The surface covered by this 75-residue minibinder is a stretch of β-sheet, bordered by loops and a helical segment, on a DUF4426 domain-containing protein from Saccharospirillaceae. It presents a mixture of aliphatic, aromatic and polar side chains.

Target sequence: MMFISTRNALCTMALLLTCLSSGALAQSGQRQVHGPWEAHYIVLPTTALQPEIAARNGITRSNNMAFINISILDGRETPAMPHPATLSGQSLNLVGQPISLEFRTITEGQAIYHIAVFRFSHRETLRFQLNFQPEGDSRSYALRFSQAVYREDRP

Starting binder: MIKVEIKEEDGVVIHILRKKNLTLYVYYNPETGRIRVKARPNPDSTGENEEEELKELLEVAKRYFFPGALEVEDD

In silico complex, binder last:
Amino acid sequence: MMFISTRNALCTMALLLTCLSSGALAQSGQRQVHGPWEAHYIVLPTTALQPEIAARNGITRSNNMAFINISILDGRETPAMPHPATLSGQSLNLVGQPISLEFRTITEGQAIYHIAVFRFSHRETLRFQLNFQPEGDSRSYALRFSQAVYREDRP
Amino acid sequence: MIKVEIKEEDGVVIHILRKKNLTLYVYYNPETGRIRVKARPNPDSTGENEEEELKELLEVAKRYFFPGALEVEDD
């Protein structure tokens, strides 16, 4: 009992001194934590993908197509470990028109990537409304975020 | 053991993966759509096992990033 009280006081002091990064890192952009699961999301223009790797994975590189990569990790491991999941959902433009996203799963070694390719306009902000269901979990978790997508500048 | 820290500076998301002698930095800039990778010896590095540490750090980094998106920096 007394150890817990002392630890709480020390943790409060430490949080005040180091709070600049610890709490913010858990909820930083491009990542959301839902229970034990970490959902990491990255959005790129398809032209940012290496041509050979894009072709090998059936991704056509185009100035008007973007690529989203979702990785679901088990945060109970250190470092967090990829975990199988099902992804579904859509993107919405500024006027609320939905476009369904067709997710494919790519597995390489232990890594698991959930990817979809979608049309975008330069600097368009899209609202992503996704759901993921980790294997072995009966729950589906909402993953929602907005991101502006930019065309790759030519040299 | 590999420690992972994720921070954001000026709109750039930075994954910092640290081992005993080597740290891997992965910079994701959403505005350019580029993901750059740099490796640096730690300040207290002995220089031991850096090649093995780099391989392990890259394998963990690939948990977050599709390999076709990574650009290796030569610094």

All structures and outcomes are computed rather than measured, with each change in binding reflecting how a structure prediction model rates the variant's interface. Each variant is built on and compared with the reference, the best design so far. Mutated positions always belong to the binder.

M1→W replaces a first-strand methionine that rests against target T78. The mutation is predicted to be tolerated, with no real change, and is not carried forward. The tryptophan finds no stable contact, suggesting that the T78 contact contributes little.

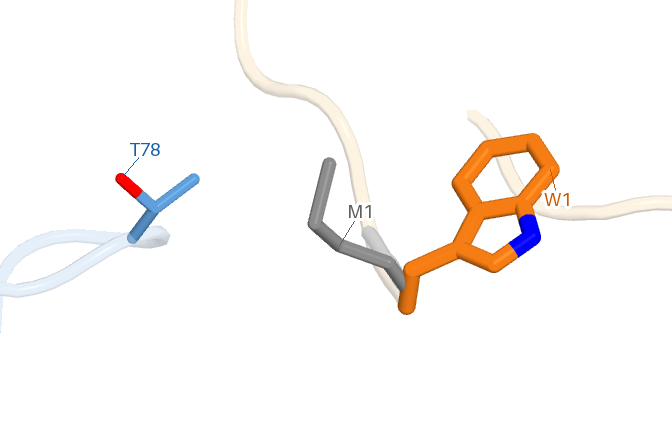
M1→W beside target T78, with the old side chain in gray, the new one in orange and target residues in blue. These views use one predicted model apiece and draw its polar contacts as dashes; the description keeps to bonds found in a majority of the models.

In V13→A/E31→D/R63→E/Y64→D, the original valine touches target Q30 and the glutamate touches target Y150. On the binder helix, R63 lies against target M81 and P82 and hydrogen-bonds to the backbone of P79 and A80, while Y64 meets target H40 and L73. A large loss is predicted. The binder can no longer be placed reliably, possibly because two adjacent carboxylates suit this partly nonpolar patch poorly.

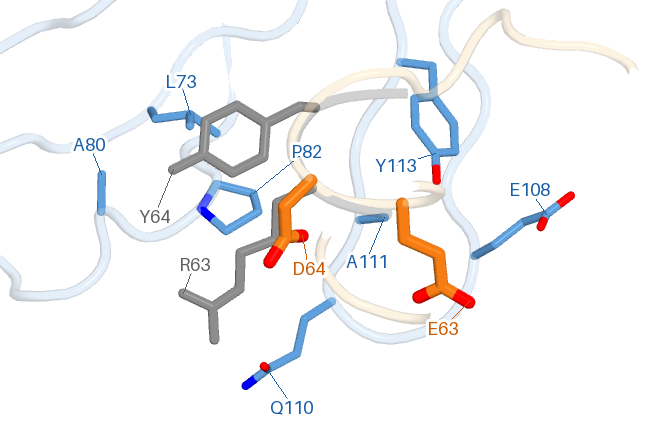
Y64→D and R63→E overlaid on the reference pose, near target L73, P82, E108 and Y113.

I6→V/I35→V/Y64→H/F66→N shortens isoleucines touching target R31 and L44, respectively, and replaces two aromatics. Binder F66, in the loop after the helix, nestles among target L49, I53, N57, F67, I106 and Y113. The set is predicted to be severely damaging, and no dependable pose emerges. Asparagine probably fills that largely hydrophobic pocket poorly, although its effect is not isolated.

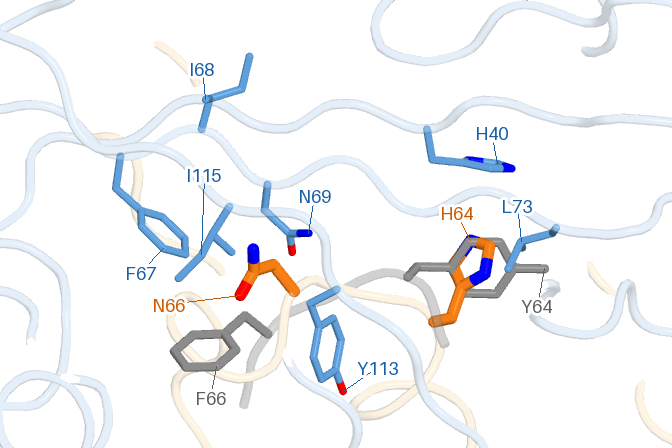
F66→N and Y64→H overlaid on the reference pose, with target H40, L73, Y113 and I115.

I2→H/E31→M/R34→Y/F66→M alters the same pocket residue, along with a glancing contact to target P79 (I2), the contact to target Y150 (E31) and a salt bridge to target E152 (R34). The predicted loss is large, leaving the binding mode uncertain. Methionine is hydrophobic but lacks a rigid, flat ring, which may matter here; the other mutations could also be responsible.

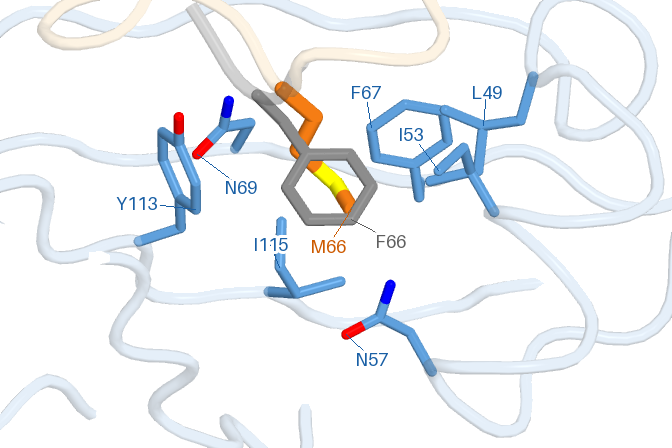
F66→M among target L49, I53, N57 and Y113.

I2→L/I6→L/E8→Q/Y64→H changes first-strand residues lying by target P79, R31 and G29, respectively, and the tyrosine against target H40 and L73. Together they are predicted to be strongly damaging. The binder's position is unresolved, and the smaller, more polar ring at 64 is one plausible cause.

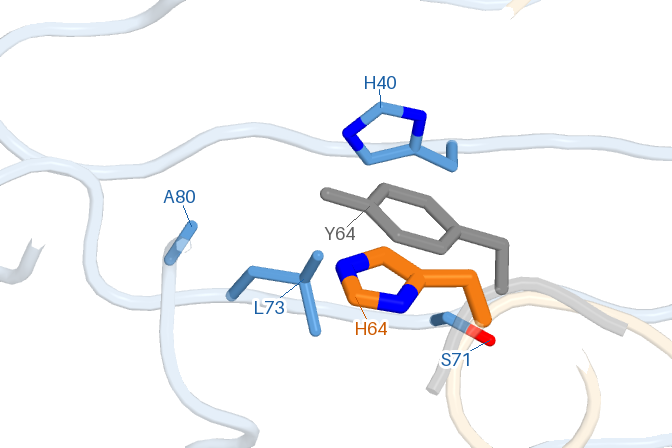
Y64→H overlaid on the reference pose, beside target H40, S71, L73 and A80.

A69→I enlarges a loop residue that only grazes target L44 and L49. This single mutation brings a large predicted loss, with no trustworthy pose. A bulky, β-branched side chain may crowd the target or distort the loop carrying binder F66.

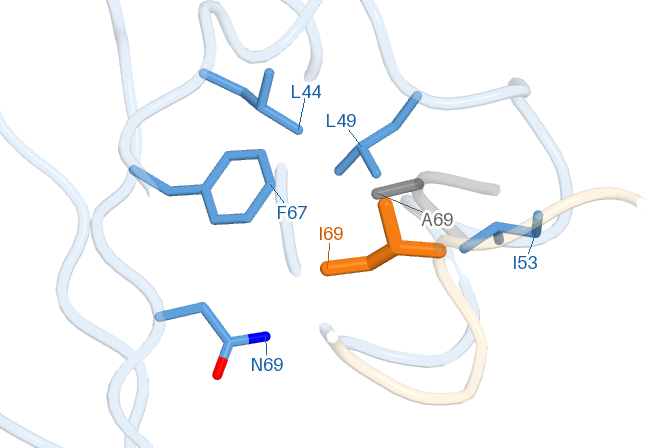
A69→I near target L44, L49, I53 and F67.

F66→Y adds a hydroxyl to the ring seated among target L49, I53, I106 and Y113. It is predicted to be damaging. The tyrosine stays in the pocket, hydrogen-bonds to target N57 and reaches I115, but loses target F67, I106 and a backbone hydrogen bond to N69. The new bond apparently does not repay the cost of burying a polar group and reseating the ring.

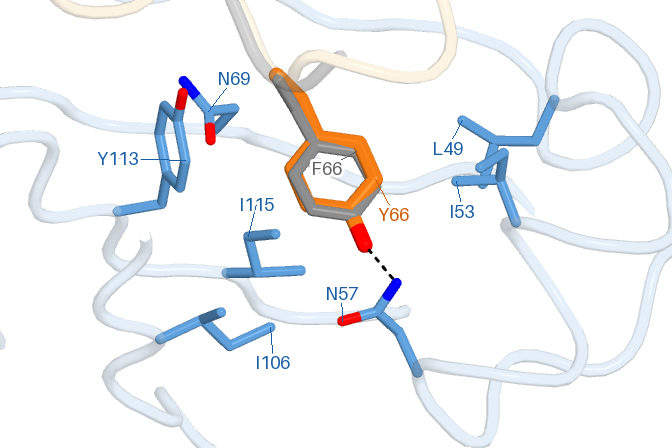
F66→Y with target L49, I53, N57, N69, I106, Y113 and I115.

I2→P/E5→M/R63→I/F66→H replaces two strand residues with little or no target contact, the arginine along the target's P79–P82 loop, and the pocket phenylalanine. A heavy loss is predicted, and the complex has no well-defined arrangement. Proline may disturb the strand and histidine may be too polar for the pocket, but the effects cannot be separated.

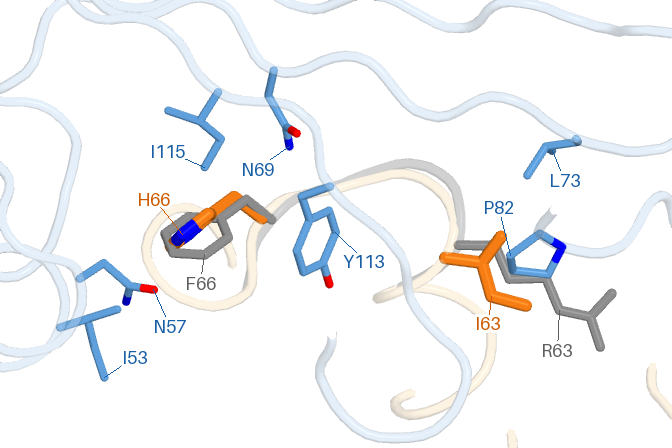
F66→H and R63→I near target I53, N57, L73, P82 and Y113.

Y64→S removes the ring that lies against target H40 and L73. The change is predicted to be highly damaging, leaving the binder without a reliable placement. Serine keeps a hydroxyl, so the large aromatic surface is probably what matters, consistent with the earlier variants carrying aspartate or histidine here.

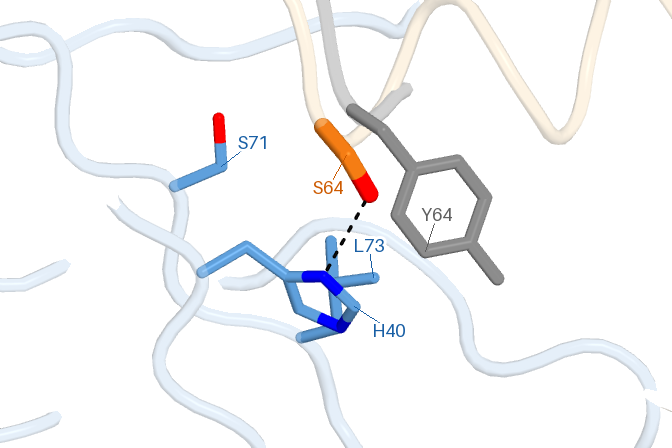
Y64→S beside target H40, S71 and L73.

R63→Y exchanges the arginine that hydrogen-bonds to the backbone of target P79 and A80. The mutation is predicted to be advantageous, and this variant becomes the reference. Tyrosine gives up those bonds but retains target M81, P82 and a backbone bond to S71, while adding contacts with Q110 and A111 and a hydrogen bond to Q110. Bridging two target loops with one ring likely explains the gain, which comes despite loss of the binder R34 salt bridge.

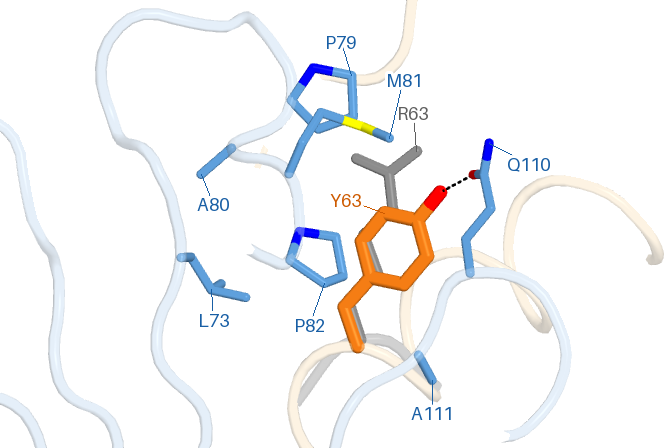
R63→Y among target P79, A80, M81, P82, Q110 and A111.

M1→F/Y28→W/E31→D/L70→W includes a strand tyrosine that touches target Q30, I42 and L44 and hydrogen-bonds to Q147 and the V43 backbone. The other three residues contact target T78, Y150 and Q50, respectively. The result is a predicted loss. Binder W28 keeps the packing but neither hydrogen bond, and the other three contacts fade. New contacts from binder I35 to target I42 and binder A69 to target A48 seem insufficient to compensate.

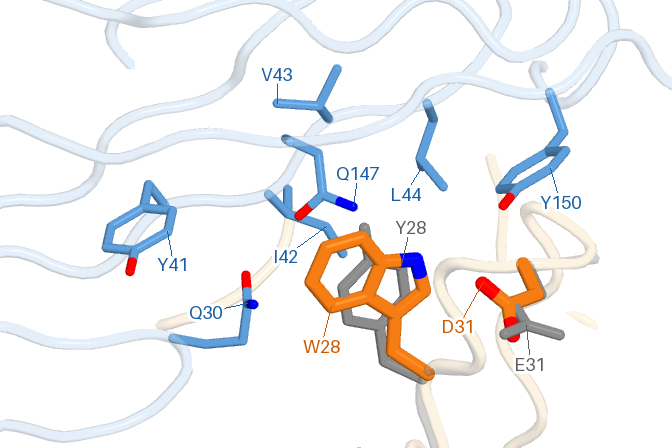
Y28→W and E31→D with target Q30, I42, V43, L44, Q147 and Y150.

K55→E/Y63→F/F66→P/P67→A changes a helix lysine with no lasting target contact, the tyrosine bonded to target Q110, the pocket phenylalanine and a proline against target Y113. The combination is predicted to be very damaging, with no credible pose. Removal of the ring at 66 is a likely contributor, and phenylalanine at 63 lacks the hydroxyl for bonding to target Q110.

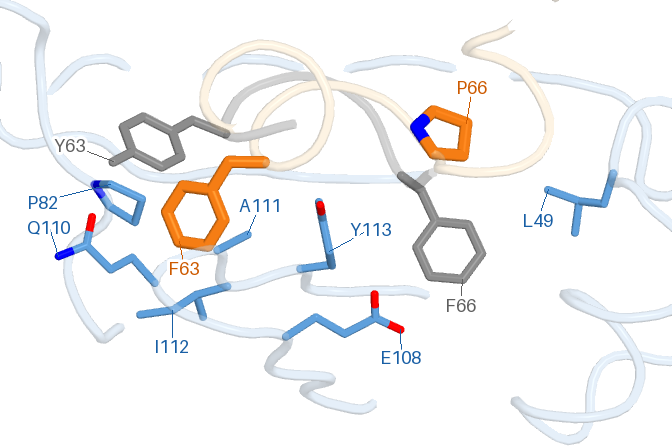
Y63→F and F66→P overlaid on the reference pose, near target L49, P82, Q110 and Y113.

F65→L replaces a loop aromatic that sits on target I42 and bonds through its backbone to target Y113. A loss is predicted. Leucine preserves both contacts, yet backbone hydrogen bonds disappear from binder F66 to target N69 and from binder G68 and L70 to target Q50. The ring may therefore help hold the following loop in position.

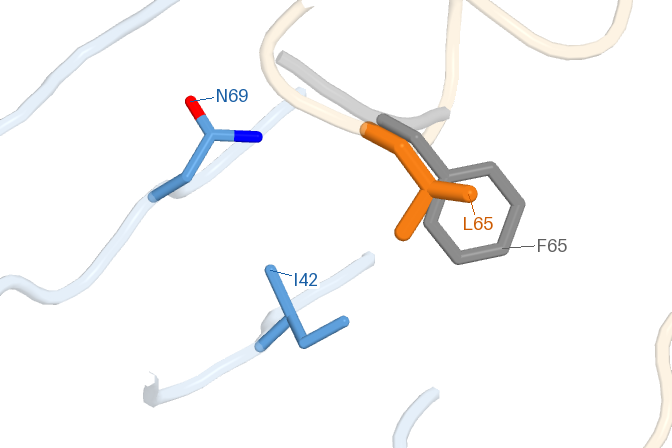
F65→L beside target I42 and N69.

E71→Y alters a residue farther along that loop, with no persistent target contact. It yields a predicted gain and is carried forward. The tyrosine lies against target Q50 and hydrogen-bonds to the A48 backbone, probably helping by extending the edge of the interface. The salt bridge from binder R34 to target E152 also returns.

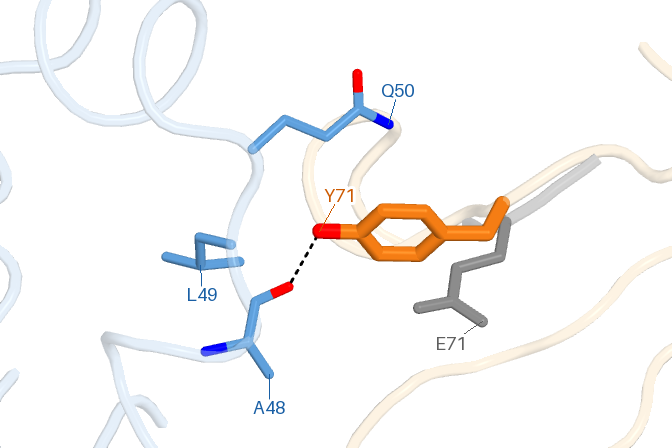
E71→Y with target A48, L49 and Q50.

In I2→T/P30→Q/P67→S/A69→P, the original P67 rests on target Y113. The others make only faint contacts: I2 with target T78 and P79, P30 with target Q147 and Y150, and A69 with target L44 and L49. The set is predicted to be advantageous, and all four mutations enter the reference. Binder T2 settles against target P79, binder Q30 hydrogen-bonds to the target's own Q30, and binder S67 and P69 skim target I53.

The pose also shifts. Binder Y64 gains a backbone bond to target S71 and binder F65 reaches target H40 and Y41, while binder Y28 releases target Q30, V43 and L44. Better seating of the aromatic segment may underlie the gain, but no single mutation can be credited. Compact proline may fit the loop at 69 more easily than isoleucine does.

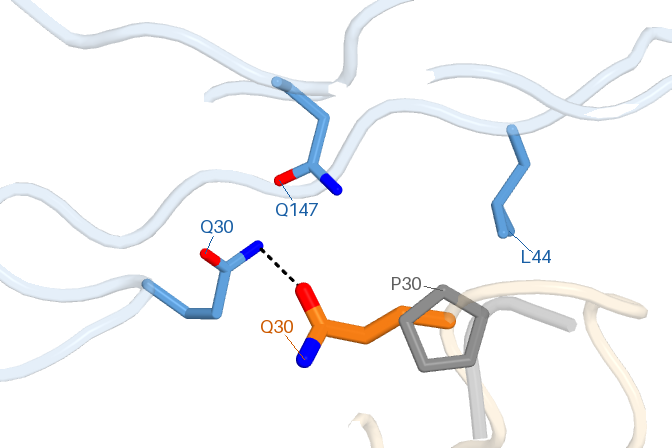
P30→Q near target Q30, L44 and Q147, with the preceding binder overlaid on the variant's pose.

R40→L replaces a fourth-strand arginine that has no consistent contact with the target. The predicted loss is large. Leucine makes no stable contact either, but the pose moves: binder Y64 and F65 lose their newly acquired interactions, and some earlier ones return. The contacts do not explain why this position matters.

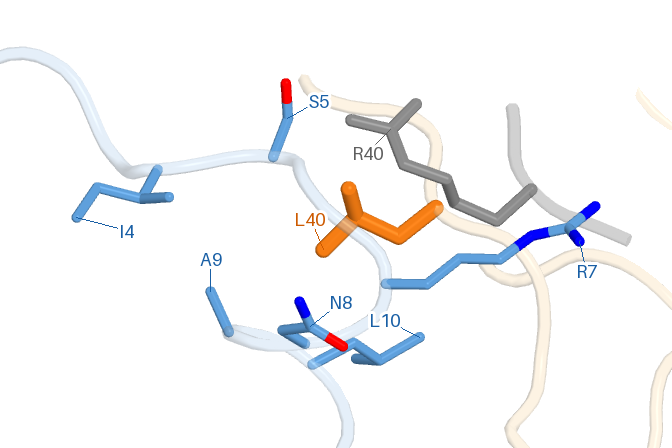
R40→L with target I4, S5, R7, N8, A9 and L10.

The best design overall carries I2→T/P30→Q/R63→Y/P67→S/A69→P/E71→Y, with a confidently modelled interface and a large predicted gain over the start.

Final binder: MTKVEIKEEDGVVIHILRKKNLTLYVYYNQETGRIRVKARPNPDSTGENEEEELKELLEVAKYYFFSGPLYVEDD

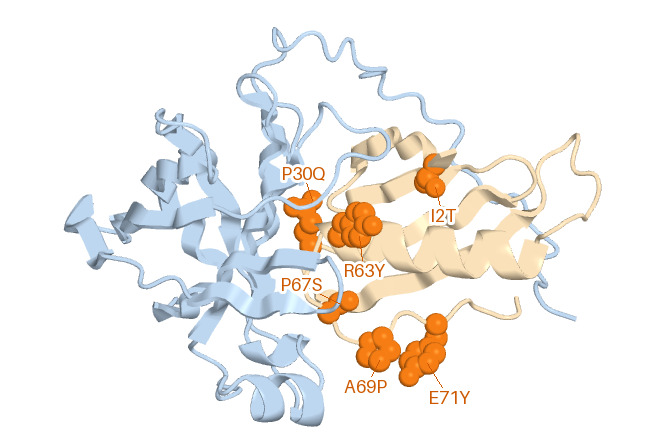
The whole final complex, with the target in pale blue, the binder in pale orange and side chains that differ from the start as orange spheres.

For this target, the predictions favor an aromatic run at binder positions 63–66. Tyrosine at 63 links target M81 and P82 to Q110, and tyrosine at 64 covers target H40 and L73. Phenylalanine at 65 lies over target H40, Y41 and I42, while phenylalanine at 66 fills the pocket lined by target L49, I53, I106, Y113 and I115. Hydrogen bonds from the binder backbone to target N69, S71 and Y113 secure this segment.

At the rim, the predictions favor tyrosine at binder position 71, although its contacts are not evident in the final pose, and binder T2, Q30, S67 and P69 as a group. They argue against a small polar residue at 64, leucine at 65, an added hydroxyl at 66, isoleucine at 69, and leucine in place of binder R40, even though that arginine has no steady partner on the target.